Changing a nanobody one residue at a time against a Cohnella DUF421 protein

A tyrosine on one of the target's beta strands is the hub of this site, where the starting nanobody's framework, CDR2 and CDR3 all meet. The target is a DUF421 domain-containing protein from Cohnella, possibly just one domain of it. All structures and binding outcomes here are computational predictions, not experimental measurements.

Target: MDQTLSAKIRFAPLPYVLIMDGEVRDDNLDKLGRNRFWLRSQLRQRGIRSFKSVYYCSIDRRGKLYIAR

Starting nanobody: DVQLVESGGGLVQPGGSLRLSCAASGRTFSTYAMGWFRQAPGKEREFVVAILPNGNTLDAVSLEGRFTISRDNAKNTVYLQINSLRPEDTAVYYCASSPTRGLPGLHLPEQYDYWGQGTLVTVSS

Modelled complex:
């Protein structure tokens, strides 16, 4: 799966919020050099097909993603 | 103020399943977030999954949904169901509690005030 996308992601020291209450934060994706296609591929690992079903998604400085549904 | 005792660890075969328990004592269990972390030999402690008082859960996407947390407030107990066990899941698993009510930062060990002593899970090849 696409978990091998690079540890070279650069971002601020605090975790970036990528989804809040089902709404994607495109501004934060842009700051990471990413887009919704990348995010959708990451969420497929958890069987998630719709951003609207995700209450919270964040990324940390190491590029790890955390999700609450 | 809060004591946490993990149990249920042991030796398991790859592809197997295991359920860990974390018994909590103290008046604040139902209002605390509860989390599971793990630490493999030579590695930093790693976030696995957490559950808020309202039942919402936070998990690491890289763990592919193989780890499910639940809580039983009547028994003051938190559970970790681990499925499809792999050798890289070998670690000491720690239960922890945090007074926070929110998801930001819940993956960070620094947010947790109380920790158990851990239970060892070994996945053989």
């Amino acid at each position: 799966m696409d978990q091998t996308l690079s540890a070279k992601i650069r971002f601020a020291p605090l975790p970036y919020v990528l989804i809040m209450d089902g709404e994607v934060r495109d501004d934060n994706l842009d700051k990471l050099g990413r887009n919704r296609f990348w995010l959708r591929s990451q969420l497929r690992q958890r069987g998630i097909r719709s951003f609207k079903s995700v209450y919270y998604c964040s990324i940390d400085r190491r590029g790890k993603l955390y999700i609450a549904r | 103020d809060v004591q946490l005792v993990e149990s249920g660890g042991g030796l398991v075969q790859p592809g197997g399943s295991l359920r860990l328990s974390c018994a909590a004592s103290g008046r604040t269990f139902s209002t605390y977030a509860m989390g599971w972390f793990r630490q493999a030999p030579g590695k930093e402690r790693e976030f696995v999954v957490a559950i808020l008082p309202n039942g919402n859960t936070l998990d690491a996407v890289s763990l592919e949904g193989r780890f499910t947390i639940s809580r039983d407030n009547a028994k003051n107990t938190v559970y970790l169901q681990i499925n499809s066990l792999r050798p890289e899941d070998t670690a000491v698993y720690y239960c922890a509690s945090s007074p926070t009510r929110g998801l930001p930062g819940l993956h960070l060990p620094e947010q947790y005030d109380y920790w158990g002593q851990g239970t060892l899970v070994t996945v053989s090849s």

That tyrosine is target Tyr66. Numbering runs sequentially along each chain, without an antibody scheme. Each variant is made from and compared with the template, meaning the best design so far.

1. Pro104Arg changes a CDR3 proline that only grazes target Tyr56. The modelled interaction gets stronger, and this becomes the template. Arginine lies against target Leu14, Pro15, Val17 and Tyr56 and hydrogen bonds to the Pro15 backbone. Its long aliphatic stem probably covers a hydrophobic patch that proline cannot reach.

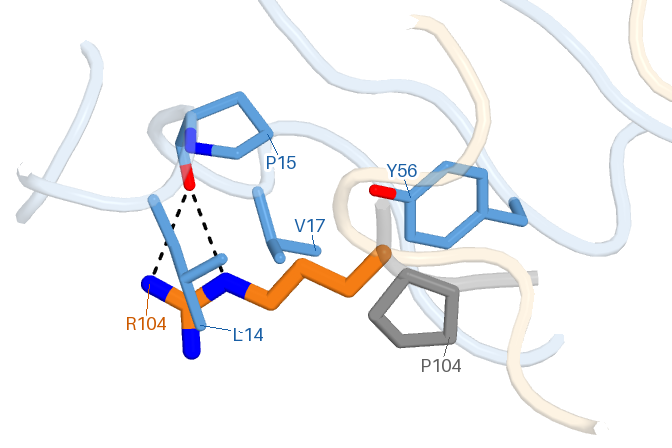
Pro104Arg with target Leu14, Pro15, Val17 and Tyr56, showing the old side chain in gray, the new one in orange and target residues in blue. In every panel, a dashed line is a polar contact in that particular model; the text goes by what most predictions agree on, which may be fewer bonds.

2. Tyr32Asn replaces a CDR1 residue with no consistent target contact. Predicted binding is unchanged, so the template stays. Asparagine makes no lasting contact either, suggesting that this position lies outside the interface.

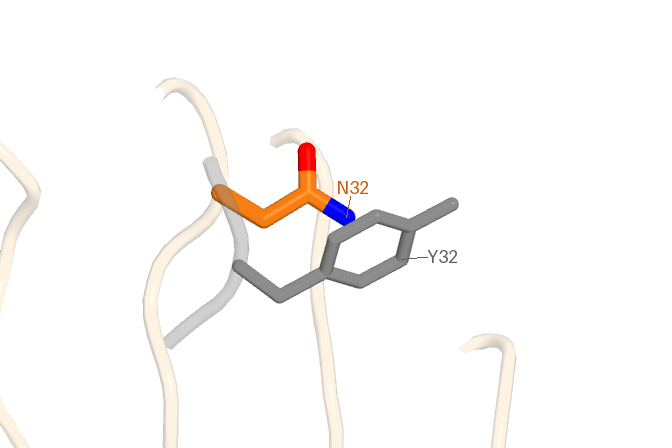
Tyr32Asn, with no target residue near enough to draw.

3. Asp59Glu lengthens a CDR2 residue that forms a salt bridge with target Arg46 and a main-chain hydrogen bond with target Ile67. It is predicted to strengthen binding and is carried forward. Glutamate keeps both interactions and also packs against Ile67. The extra methylene likely adds nonpolar contact while leaving the charge within reach of Arg46.

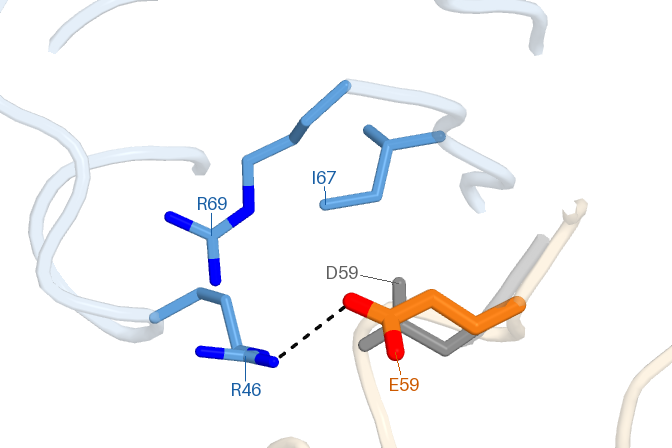
Asp59Glu with target Arg46, Ile67 and Arg69.

4. Gly105Arg adds a side chain in CDR3, where glycine brushes target Pro15 and Tyr56. Predicted binding is reduced, and glycine stays. Arginine makes only glancing contact with target Leu14. The loop may need glycine's small size or backbone freedom to sit close to the target.

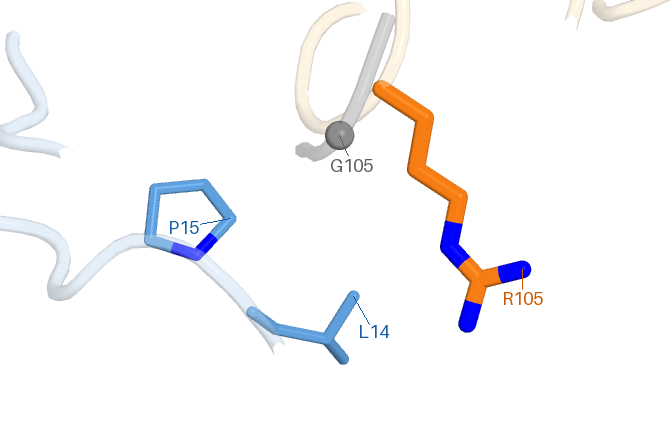
Gly105Arg with target Leu14 and Pro15.

5. Arg104Leu replaces the arginine that rests on target Leu14, Pro15 and Val17 and hydrogen bonds to the Pro15 backbone. The modelled interaction holds about steady, and the template keeps arginine. Leucine still packs on Leu14 and Pro15 but loses Val17 and the hydrogen bond. Covering those first two residues therefore seems to matter more than the charge.

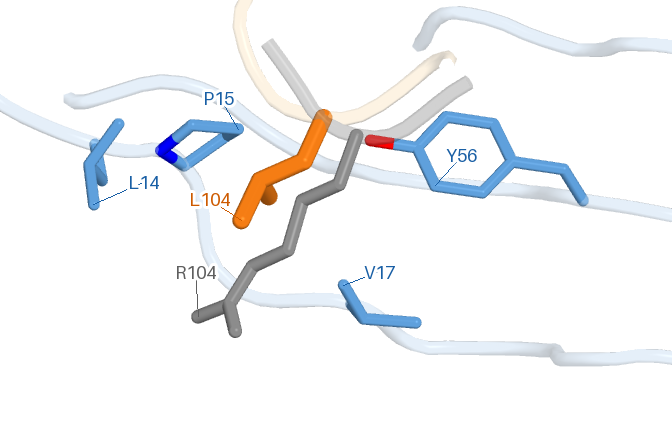
Arg104Leu with target Leu14, Pro15, Val17 and Tyr56.

6. Glu110Gln neutralizes a CDR3 residue that leans on target Ile9. Predicted binding is essentially the same, and the change is not kept. Glutamine has no persistent target contact, and a salt bridge between binder Glu44 and target Arg62 also disappears. Neither interaction appears to contribute much.

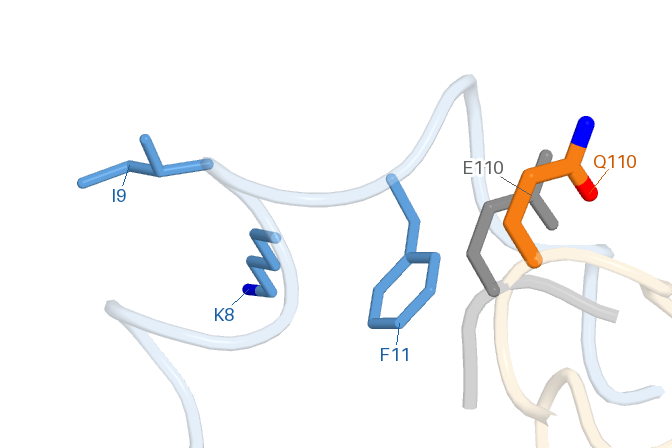
Glu110Gln with target Lys8, Ile9 and Phe11.

7. His107Ser shrinks a CDR3 residue that touches target Pro15, Asp60 and Tyr66. There is no clear shift in predicted binding, so histidine remains. Serine keeps only the Tyr66 contact, and binder Arg104 stops packing on Pro15. The histidine ring is apparently less important than its contacts suggest.

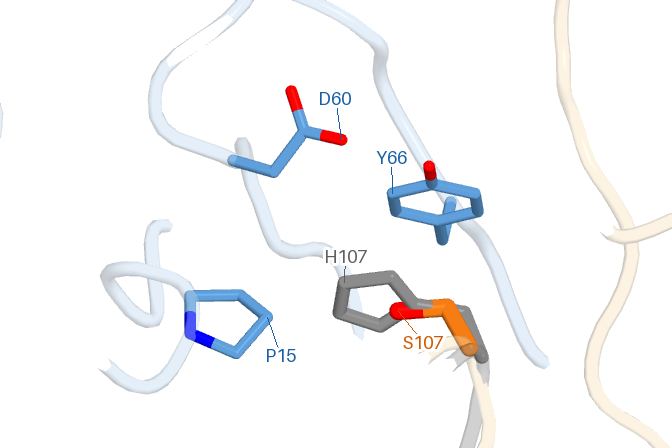
His107Ser with target Pro15, Asp60 and Tyr66.

8. Leu58Asp puts a charge in CDR2, where leucine nestles against target Tyr56, Tyr66 and Ile67. The modelled interaction gets much weaker, and the variant is dropped. No reliable bound arrangement emerges, so there are no new contacts to interpret. A short carboxylate probably fits poorly among these aromatic and aliphatic groups and is costly to strip of water.

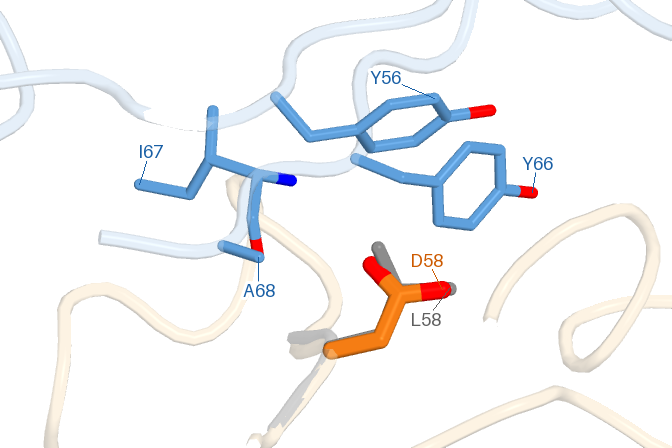
Leu58Asp laid onto the earlier design's pose, with target Tyr56, Tyr66, Ile67 and Ala68.

9. Leu58Trp places a large aromatic residue at the same spot, against target Tyr56, Tyr66 and Ile67. This is predicted to weaken binding sharply, and leucine stays. Again the complex cannot be modelled with confidence. Hydrophobicity alone seems insufficient, and the indole may be too bulky.

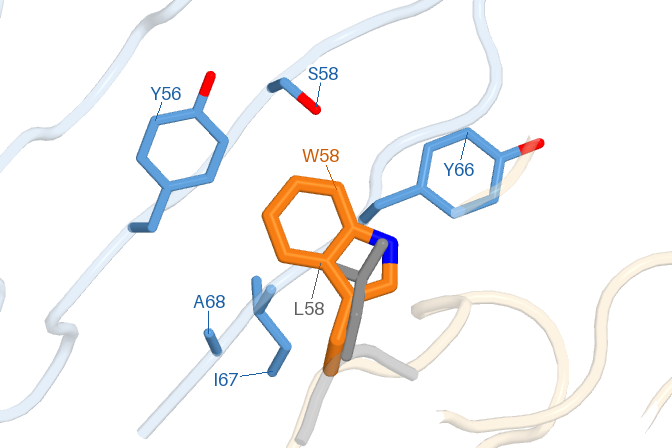
Leu58Trp with target Tyr56, Ser58, Tyr66, Ile67 and Ala68.

10. Gly105Gln gives a neutral, polar side chain to the glycine that skims target Pro15 and Tyr56. Predicted binding is reduced, leaving the template as it is. Glutamine does pack on target Leu14, evidently without making up for what is lost. Since charged and neutral replacements both suffer, the likely problem is giving up glycine itself.

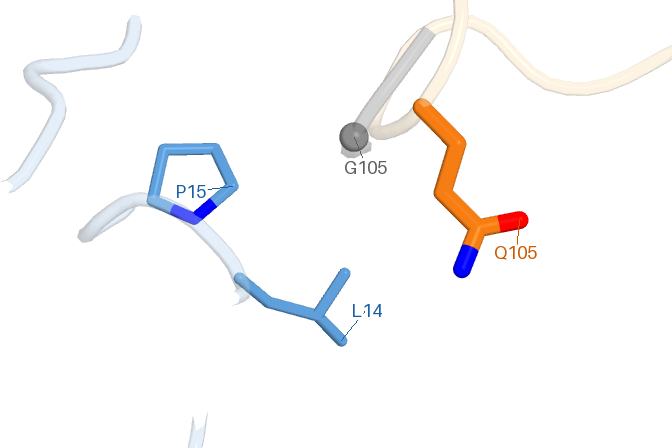
Gly105Gln with target Leu14 and Pro15.

11. Leu58Ile swaps the leucine lying against target Tyr56, Tyr66 and Ile67 for its isomer. Predicted binding is greatly reduced, and the change is discarded. Isoleucine touches the same residues, so the contacts do not explain the drop. Branching next to the backbone may spoil a close fit.

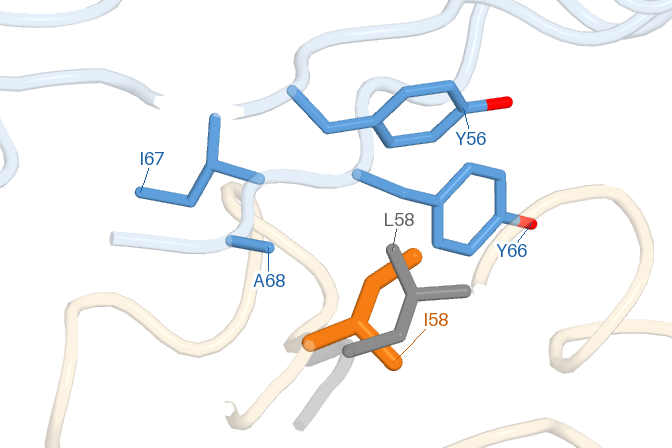
Leu58Ile with target Tyr56, Tyr66, Ile67 and Ala68.

12. Asn56Ile changes a binder CDR2 asparagine that has only slight contact with target Tyr55. Predicted binding is improved, making this the new template. Isoleucine packs against Tyr55, although the salt bridge from binder Glu44 to target Arg62 is lost. A nonpolar side chain plausibly suits the neighbouring aromatic ring better than an amide does.

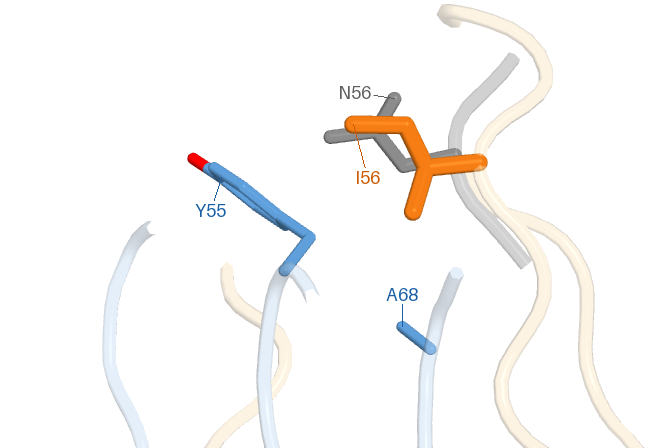
Asn56Ile with target Tyr55 and Ala68.

13. Leu58Trp is now made on the template carrying Ile56, where leucine still contacts target Tyr56, Tyr66 and Ile67. The modelled interaction gets far weaker, and leucine is retained. Tryptophan touches those residues plus target Ala68, and the Glu44 salt bridge returns. However, binder Arg104 loses its hydrogen bond and its packing on target Pro15 and Val17. The larger ring may be forcing the interface to shift.

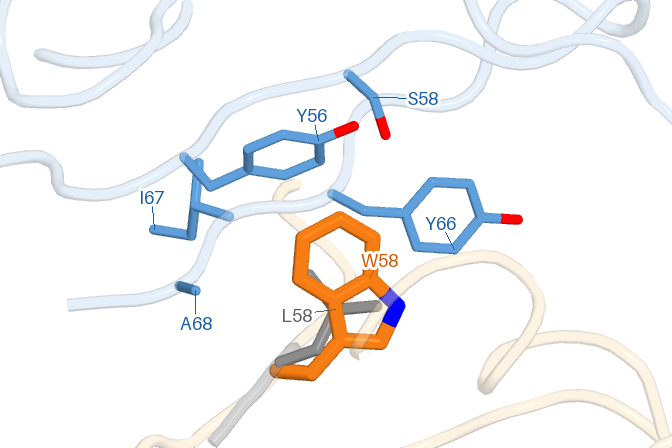
Leu58Trp on the Ile56 template, with target Tyr56, Ser58, Tyr66, Ile67 and Ala68.

14. Ile56Val trims a carbon from the binder residue resting on target Tyr55. Predicted binding barely moves, and isoleucine stays. Valine only brushes target Tyr55 and Ala68. The earlier gain may thus owe more to having a nonpolar, beta-branched residue here than to close packing on the ring.

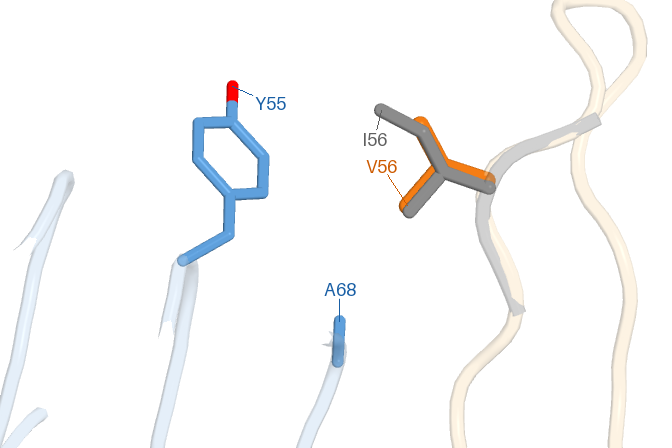
Ile56Val with target Tyr55 and Ala68.

15. His107Gln substitutes an amide for the ring that contacts target Pro15, Asp60 and Tyr66. The modelled interaction is about as strong as before, so the template is unaltered. Like serine, glutamine keeps only Tyr66, which again suggests that the Pro15 and Asp60 contacts are dispensable.

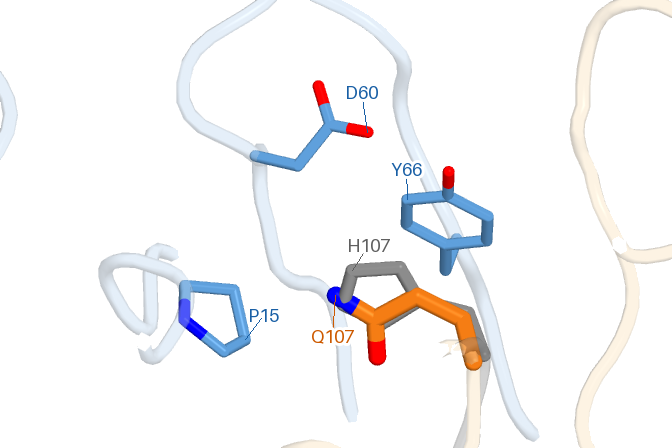
His107Gln with target Pro15, Asp60 and Tyr66.

16. Leu58Val shortens the side chain packed against target Tyr56, Tyr66 and Ile67. It is predicted to weaken binding severely and is not kept. Valine makes only marginal contact with target Tyr66, Ile67 and Ala68. Binder Leu103 also comes off Ala68, while the Glu44 salt bridge reappears. Valine probably underfills the space, and the replacements together point to a need for leucine's particular shape.

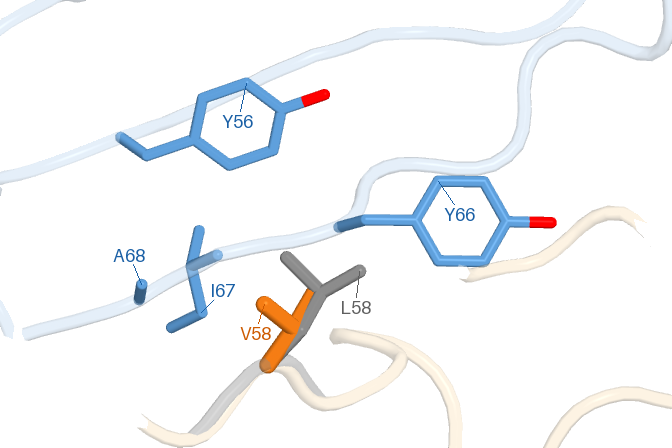
Leu58Val with target Tyr56, Tyr66, Ile67 and Ala68.

The best design overall is variant 12, carrying Asn56Ile+Asp59Glu+Pro104Arg. Its predicted binding is much improved over the start, and its interface is modelled with confidence.

Final nanobody: DVQLVESGGGLVQPGGSLRLSCAASGRTFSTYAMGWFRQAPGKEREFVVAILPNGITLEAVSLEGRFTISRDNAKNTVYLQINSLRPEDTAVYYCASSPTRGLRGLHLPEQYDYWGQGTLVTVSS

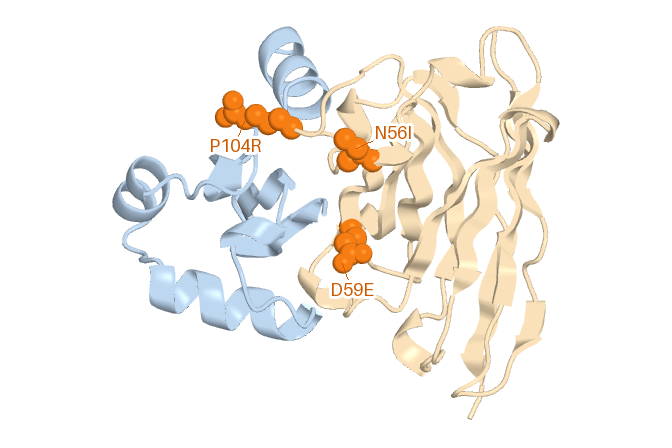
The whole final complex, with the target in pale blue, the binder in pale orange and side chains that differ from the start as orange spheres.

For this target, the predictions favor above all a leucine at binder position 58, fitted against target Tyr56, Tyr66 and Ile67. Next to it, they prefer glutamate to aspartate at 59, pairing with target Arg46 and packing on Ile67. Binder position 56 does well with isoleucine or valine near target Tyr55, and 104 with arginine or leucine covering target Leu14 and Pro15.

Binder Phe47 and Ala60 on target Tyr66, Val61 along target Leu65 and Ile67, and Leu103 against target Tyr55, Tyr56 and Ala68 also form part of the modelled interface, but their preferences are untested. Binder positions 32, 107 and 110 tolerate the changes tried, and the Glu44 salt bridge looks optional. The predictions argue against a long side chain in place of binder Gly105, and most strongly against a charged, bulkier or beta-branched replacement for Leu58.